User: The target is a bacterial Bro-N domain-containing protein, and the binder is a 69-residue minibinder.

Target sequence: MTNNIFEQIKKINEYGQEYWSARDLCKLLGYTEYGKFLPAIERAKESCKNSGQNIDDHFAGVSDMVKIGSGAERTVEDYSLSRYACYLIAQNGDPRKEEIALAQTYFVIQTRKQEVQQQL

Starting binder: MSESARRLERLIREARRALRRAGGDVAQFNAEMFQIIKEAWALDDADFDRLEAEYNRLLAQVLERRARQ

Backbone model:
């Protein structure tokens, strides 16, 4: 079992691509409310655009199903985030916060490893 | 000794100094390691893996020290 908390919430889609739920990442980064995390996502989208990358490739809007206290289901909006999107979100954060600093080191390492794999 | 191996040795020393400065401060340690990992980008793949292993070992020590405080 991996000890890294960001690795533990990583998901693999049906195409074998890794992704992270923005709502899951939000919790690990220490945001108390998802609405307070949305501006960080928007800043990361701008960084992605400025780097010449396609925003929709990295920040895929999705709907998710959750159950409320009555047992009923409702949809909530989320993102399926690429590794690069997560890196940009962490990079734009304050590294004096423990959760942000941990995310920065995790995602920079994973980005370096992804670059090596793609060169195979 | 290769240039990559010399760079790895220097970066490991820097990582160990970062641990000593940070003690149990996880944020400080990781902020310093982020810069070290960026400097490590050019290492051979095997040497990068060795730096990652050292980072994980040192992080465990930071977490243990935090728990004692």
């Amino acid at each position: 079992m991996t000890n890294n908390i960001f690795e533990q919430i990583k998901k693999i889609n049906e195409y074998g691509q890794e992704y992270w739920s923005a709502r899951d990442l939000c919790k690990l980064l220490g945001y108390t409310e998802y609405g307070k995390f949305l501006p960080a996502i928007e800043r990361a989208k701008e960084s992605c655009k400025n780097s010449g990358q396609n925003i929709d490739d990295h920040f895929a809007g999705v709907s998710d199903m959750v159950k409320i206290g009555s047992g009923a289901e409702r949809t909530v909006e989320d993102y399926s985030l690429s590794r690069y999107a997560c890196y940009l979100i962490a990079q734009n954060g304050d590294p004096r916060k423990e959760e942000i600093a941990l995310a920065q080191t995790y995602f920079v390492i994973q980005t370096r490893k992804q670059e090596v794999q793609q060169q195979l | 000794m290769s240039e990559s191996a010399r760079r790895l040795e220097r970066l490991i020393r820097e990582a160990r100094r970062a641990l000593r400065r940070a003690g149990g401060d996880v944020a400080q340690f990781n902020a310093e390691m982020f810069q070290i990992i960026k400097e490590a980008w050019a290492l051979d793949d095997a040497d990068f893996d060795r730096l990652e292993a050292e980072y994980n070992r040192l992080l465990a020590q930071v977490l243990e020290r935090r728990a004692r405080q």

What site does the binder cover?

Advisor: A mostly helical surface, where the target's Leu102, Thr105, Val108 and Ile109 form a largely nonpolar strip between charged ends. Binder helices 2 and 3 lie along it. Residues numbered 87 and above are the target's, and the others discussed are the binder's. Every structure and effect on binding here comes from computation rather than experiment.

User: Does I37H with F48D and E52D help or hurt binding?

Advisor: It hurts badly in the prediction, so the starting design stays. Ile37, Phe48 and Glu52 all originally touch the target's Ile109, and the variant cannot be placed reliably. Polar replacements at 37 and 48 probably suit that greasy surface poorly.

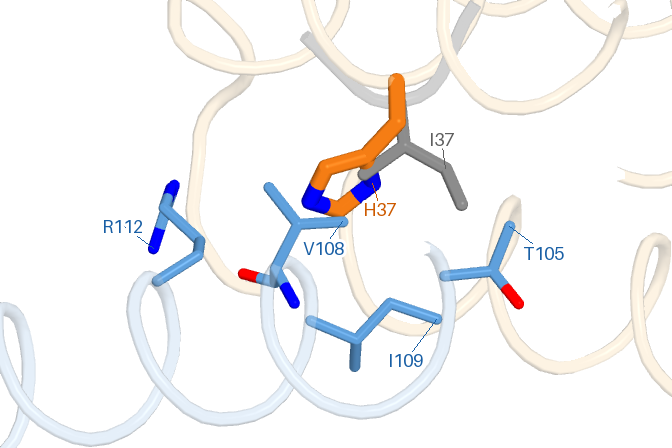
I37H overlaid on the earlier pose near Thr105, Val108 and Ile109, with the old side chain gray, the new orange and target residues blue. Here and below, any dashes link polar atoms that lie close in one sampled model; the description keeps to bonds found in a majority of the models.

User: True or false: V26W, N30E and F48I make a weaker binder.

Advisor: True, it is predicted to be far weaker. In the starting design, Val26 rests against Glu98 and Leu102, Asn30 hydrogen-bonds to Thr105, and Phe48 covers Ile109 and Arg112. No dependable pose emerges, though added bulk and negative charge near Glu98 may contribute.

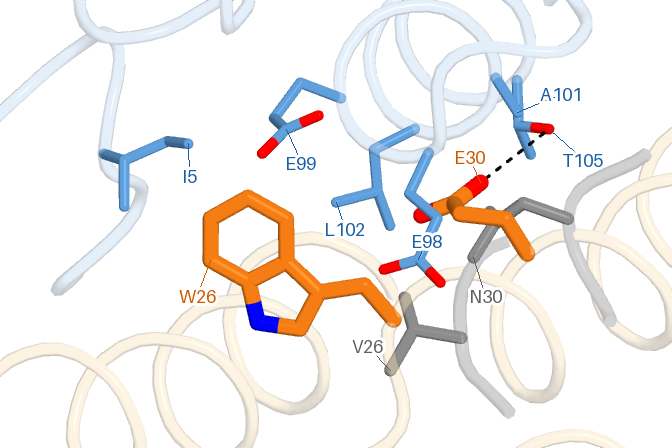
N30E and V26W near target Glu98, Ala101, Leu102 and Thr105.

User: Could E3P, L19A and I37L boost affinity?

Advisor: Yes, predicted binding improves, making this the best design so far, with all three edits carried forward. Positions 3 and 19, in helix 1, make no lasting target contact. Leu37 meets Thr105, Val108 and Ile109 as isoleucine does, keeping that patch nonpolar. Ala31 gains Pro95 and Phe34 gains Gln91, but other contacts disappear, including Leu59's with Leu102. No single edit can take the credit.

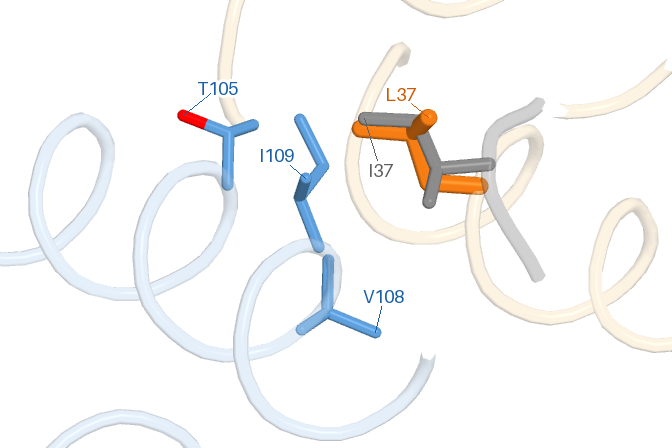
I37L beside target Thr105, Val108 and Ile109.

User: Would a variant with D45L and E52D outcompete the best design so far?

Advisor: No, it is expected to lose by a wide margin. In helix 3, Asp52 preserves the salt bridge to Lys113, but Leu45 gives up the one to Arg112 while still touching Val116. That missing charge pair may matter, and Val26 and Asn30 also lose Leu102.

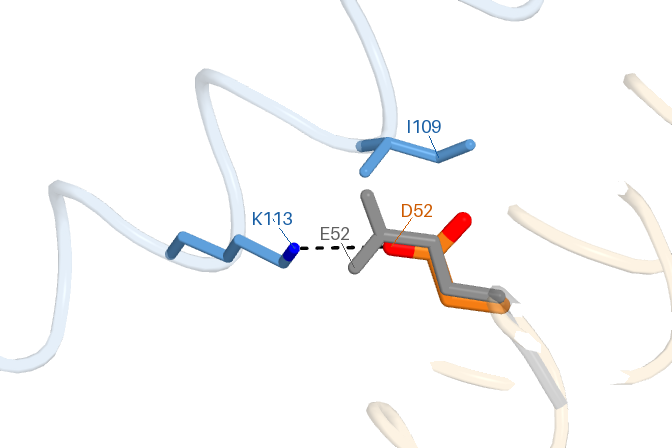
E52D beside target Ile109 and Lys113.

User: Do A19S, A31R and W41R help or hurt?

Advisor: They hurt predicted binding greatly. Ser19 stays off the target, and Arg31 adds a hydrogen bond to Pro95's backbone. Arg41 pairs with Glu115 but loses tryptophan's packing against Val108, Thr111 and Arg112. The binder shifts, and Phe34 leaves Tyr87 and Gln91. The new polar links seem a poor trade for aromatic packing.

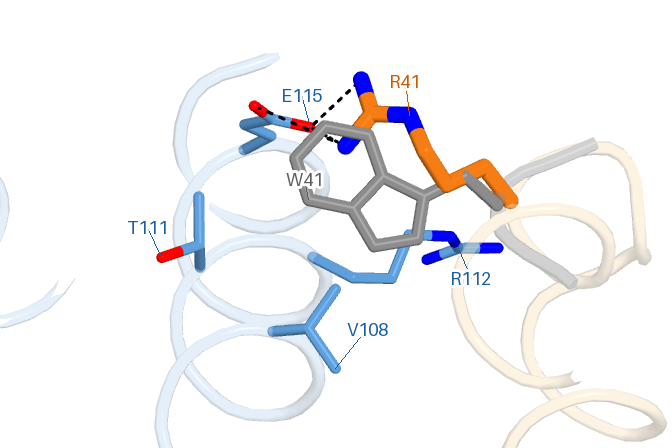
W41R among target Val108, Thr111, Arg112 and Glu115.

User: True or false: A40G with L59F weakens binding.

Advisor: False, modelled binding strengthens, and both edits join the best design so far. Phe59 in helix 3 reaches Leu102, which Leu59 no longer touches steadily, while Gly40 newly grazes Arg112. Lys38 gains a hydrogen bond to Gln91 and Trp41 meets Tyr87, although Asn30 loses Leu102. The larger nonpolar ring plausibly fills a gap, but neither edit is tested alone.

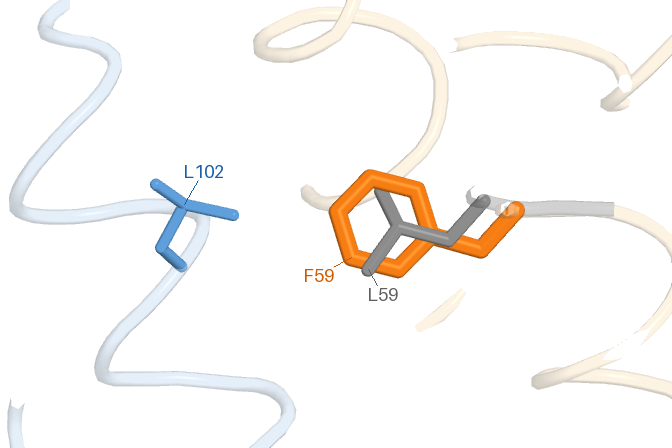
L59F beside target Leu102.

User: Could F34L, F48Q and Y55T raise affinity?

Advisor: No, computed binding falls sharply, with no trustworthy pose. Beforehand, Phe34 contacts Tyr87, Gln91, Gln104 and Val108, Phe48 covers Ile109, and Tyr55 hydrogen-bonds to Thr105. Removing three rings probably strips away much of the packing.

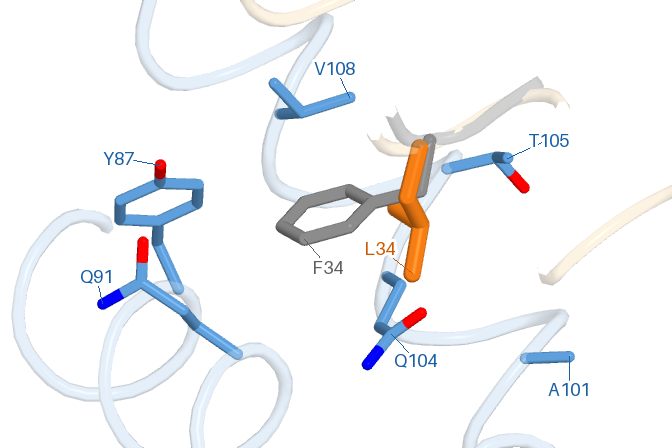
F34L overlaid on the earlier pose near target Tyr87, Gln91, Gln104 and Val108.

User: Would A31Q with L37F beat the best design so far?

Advisor: No, it is predicted to lose. Gln31 adds a hydrogen bond to Pro95's backbone, and Phe37 keeps leucine's partners, but Phe34 and Lys38 both lose Gln91. The bulkier ring may nudge helix 2 out of place.

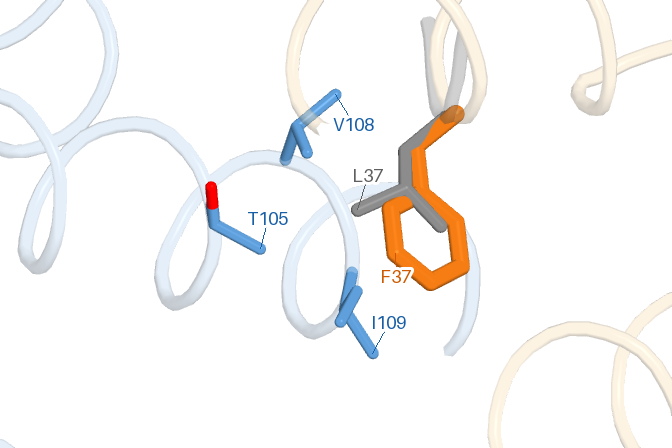
L37F against target Thr105, Val108 and Ile109.

User: Say whether A27P, K38R and E52R help or hurt.

Advisor: Neither, as predicted binding is about level, so they are not kept. Pro27 still touches Glu98, and position 38 switches its hydrogen bond from Gln91 to Tyr87. Arg52 retains Ile109 but puts a positive charge near Lys113, suggesting that the salt bridge there is dispensable in this combination.

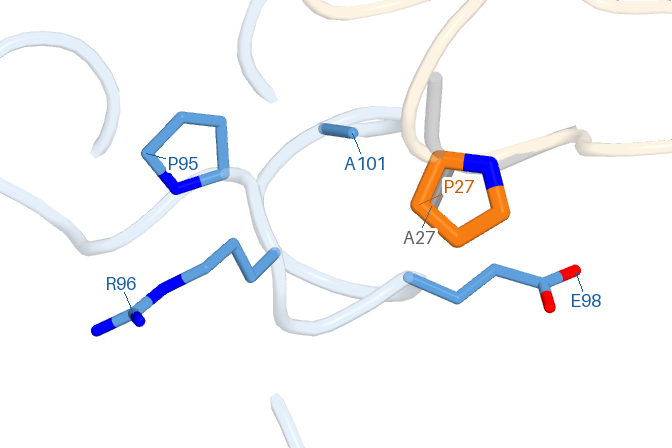
A27P near target Pro95, Arg96 and Glu98.

User: True or false: L43W with F59P makes a weaker binder.

Advisor: True, much weaker in the prediction, and its placement is uncertain. Leu43, in a loop, bonds to Arg112 through its backbone, while Phe59 touches Leu102. Proline removes that ring and may distort helix 3.

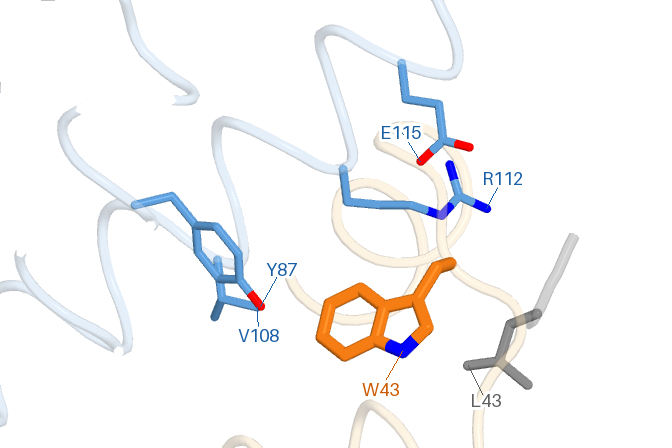
L43W overlaid on the earlier pose near target Arg112 and Glu115.

User: Could F34E and W41H strengthen binding?

Advisor: No, a large drop is expected. Glu34 hydrogen-bonds to Gln91 but loses Tyr87 and Val108. His41 keeps the backbone hydrogen bonds, yet of tryptophan's packing partners it retains only Arg112. These polar replacements apparently leave the Tyr87 and Val108 patch poorly covered.

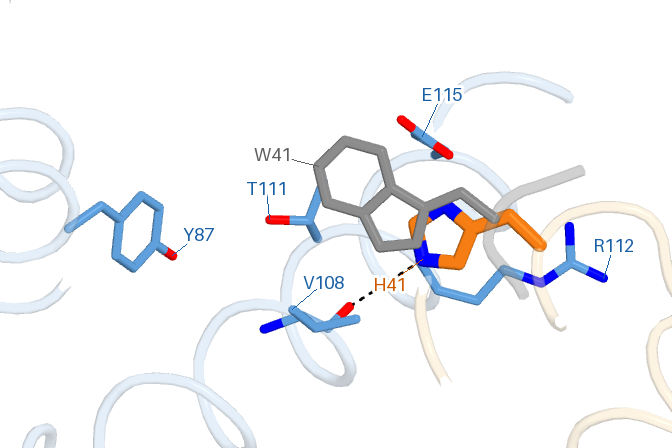
W41H among target Tyr87, Val108, Thr111 and Arg112.

User: Would F34M with E52P outcompete the best design so far?

Advisor: No, it is predicted to fall far behind, without a reliable pose. Methionine is nonpolar but lacks Phe34's flat face. Proline replaces a partner of Ile109 and Lys113 and may kink helix 3. Either could be responsible.

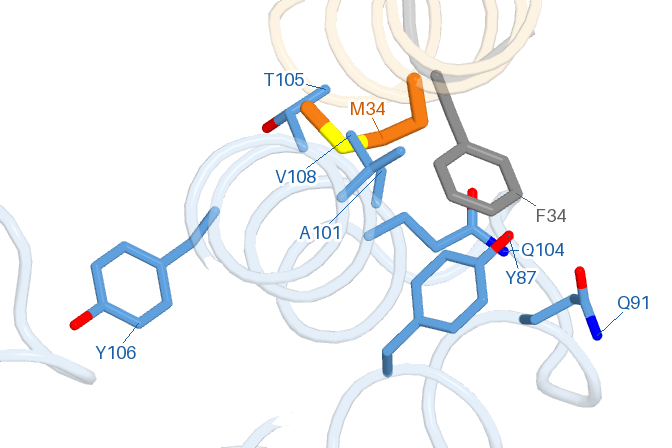
F34M overlaid on the earlier pose near target Tyr87, Gln91 and Val108.

User: Do F34R, D44R and D45T help or hurt?

Advisor: They severely hurt modelled binding. Arg34 hydrogen-bonds to Gln104 but loses Tyr87 and Gln91. Loop position 44 only brushes Arg112 before and after, and Thr45 forfeits the salt bridge to it. Removing two acids beside that arginine is probably unfavorable.

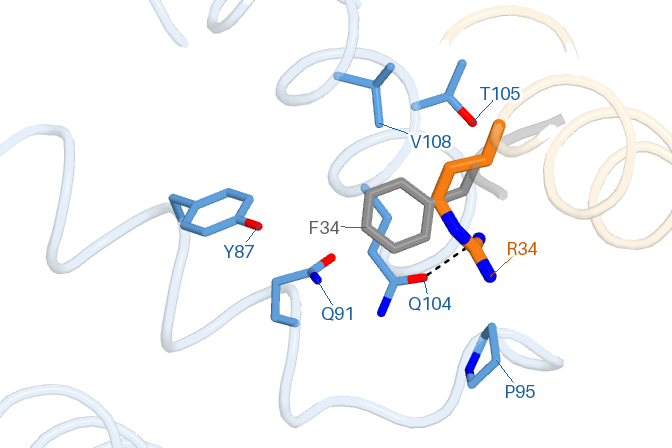
F34R near target Tyr87, Gln91, Gln104 and Val108.

User: True or false: F34Q, D45Y and F48E weaken binding.

Advisor: True, the predicted loss is large. The edits remove the rings against Val108 and Ile109, along with the charge paired with Arg112. Those are plausible causes, but the new contacts are too uncertain to read.

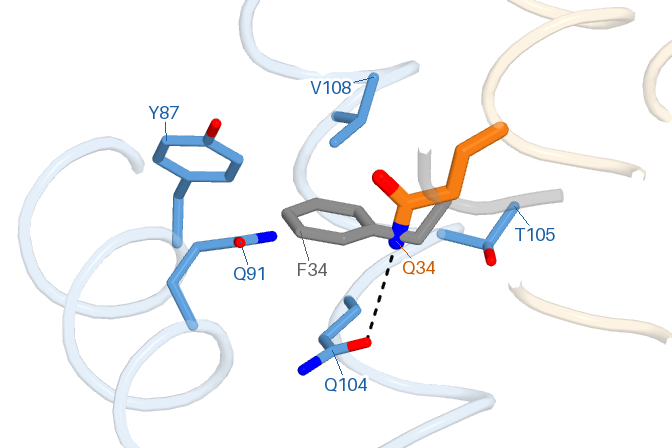
F34Q near target Tyr87, Gln91, Gln104 and Val108.

User: Could F34Y, D44E and E52L boost affinity?

Advisor: No, computed binding is far poorer, and no convincing pose explains why. Tyrosine keeps the ring, though its hydroxyl might fit badly near Tyr87 and Gln91. Glu44 keeps the loop's charge, while Leu52 cannot form a salt bridge with Lys113.

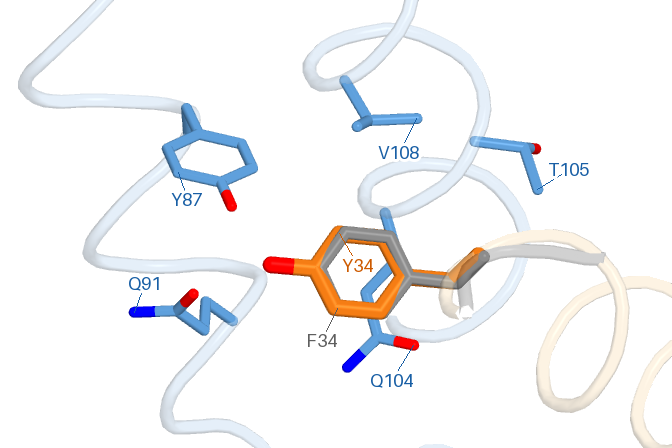
F34Y overlaid on the earlier pose near target Tyr87, Gln91 and Gln104.

User: Would a variant with F34L, L37V and D45N beat the best design so far?

Advisor: No, it is expected to lose heavily. Leu34 misses Tyr87 and Gln91, Val37 misses Thr105, and Asn45 offers Arg112 a hydrogen bond in place of a salt bridge. Asn30 also loses its packing against Thr105. These conservative edits seem to add up to too little reach and charge.

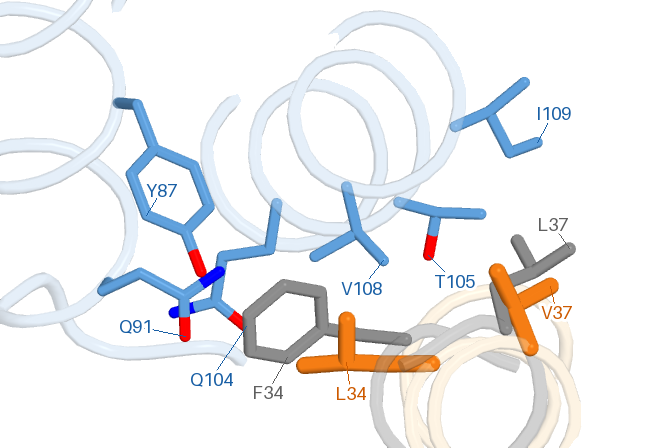
F34L and L37V near target Tyr87, Gln91, Thr105 and Val108.

User: Say whether L37M, L43Y and F48Y help or hurt.

Advisor: They hurt, according to the prediction. Tyr43 and Tyr48 preserve their predecessors' contacts, whereas Met37 holds Ile109 but loses Thr105 and Val108. Leucine's branched shape may fit better, though the tyrosines could also contribute.

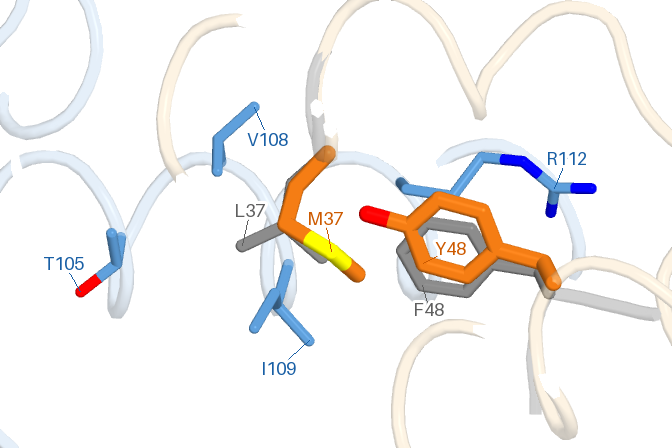
L37M and F48Y near target Thr105, Val108, Ile109 and Arg112.

User: True or false: N30I, F34R and E52D make a weaker binder.

Advisor: True, it is modelled as far weaker, with no settled pose. Isoleucine's side chain cannot supply Asn30's hydrogen bond to Thr105, arginine puts charge where Phe34 packs, and aspartate shortens Lys113's partner. Their separate effects are unresolved.

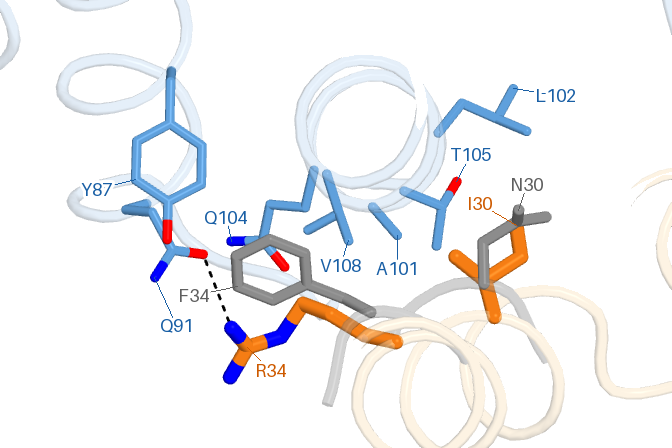
F34R and N30I near target Tyr87, Ala101, Thr105 and Val108.

User: Which design is best overall?

Advisor: The one carrying E3P, L19A, I37L, A40G and L59F. It is predicted to bind far better than the starting design, with a confidently modelled interface.

Final sequence: MSPSARRLERLIREARRAARRAGGDVAQFNAEMFQILKEGWALDDADFDRLEAEYNRLFAQVLERRARQ

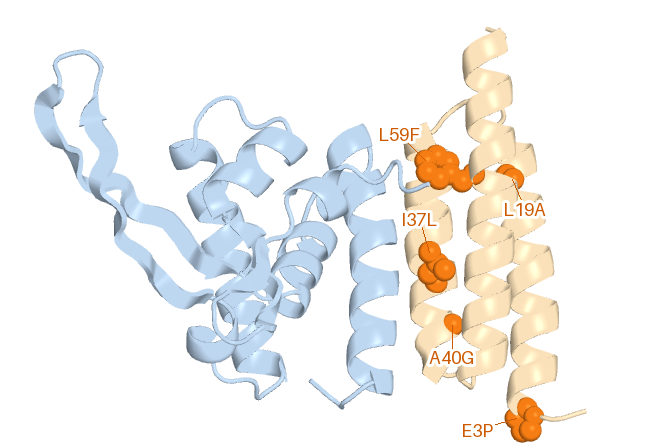
The final complex, with the target pale blue, the binder pale orange and side chains that differ from the start as orange spheres.

User: What does this target want from a binder?

Advisor: The predictions favor nonpolar cover along the target's strip from Leu102 to Ile109. On binder helix 2, that means Phe34 and Trp41 against Tyr87 and Val108, with a medium, branched side chain such as Leu37 between them. On helix 3, it means rings: Phe48 and Tyr55 over Ile109, and Phe59 reaching Leu102.

They also favor well-placed polar partners: Asn30 and Tyr55 hydrogen-bonding to Thr105, and acidic Asp45 facing Arg112. Glu52's pairing with Lys113 looks more negotiable, and Arg66's with Glu98 is untested.

They argue against replacing Phe34, Trp41 or Phe48, removing the charge at 45, or putting proline within helix 3. Extra hydrogen bonds do not appear to make up for lost packing. Since every variant combines edits, each preference for a single position remains an inference.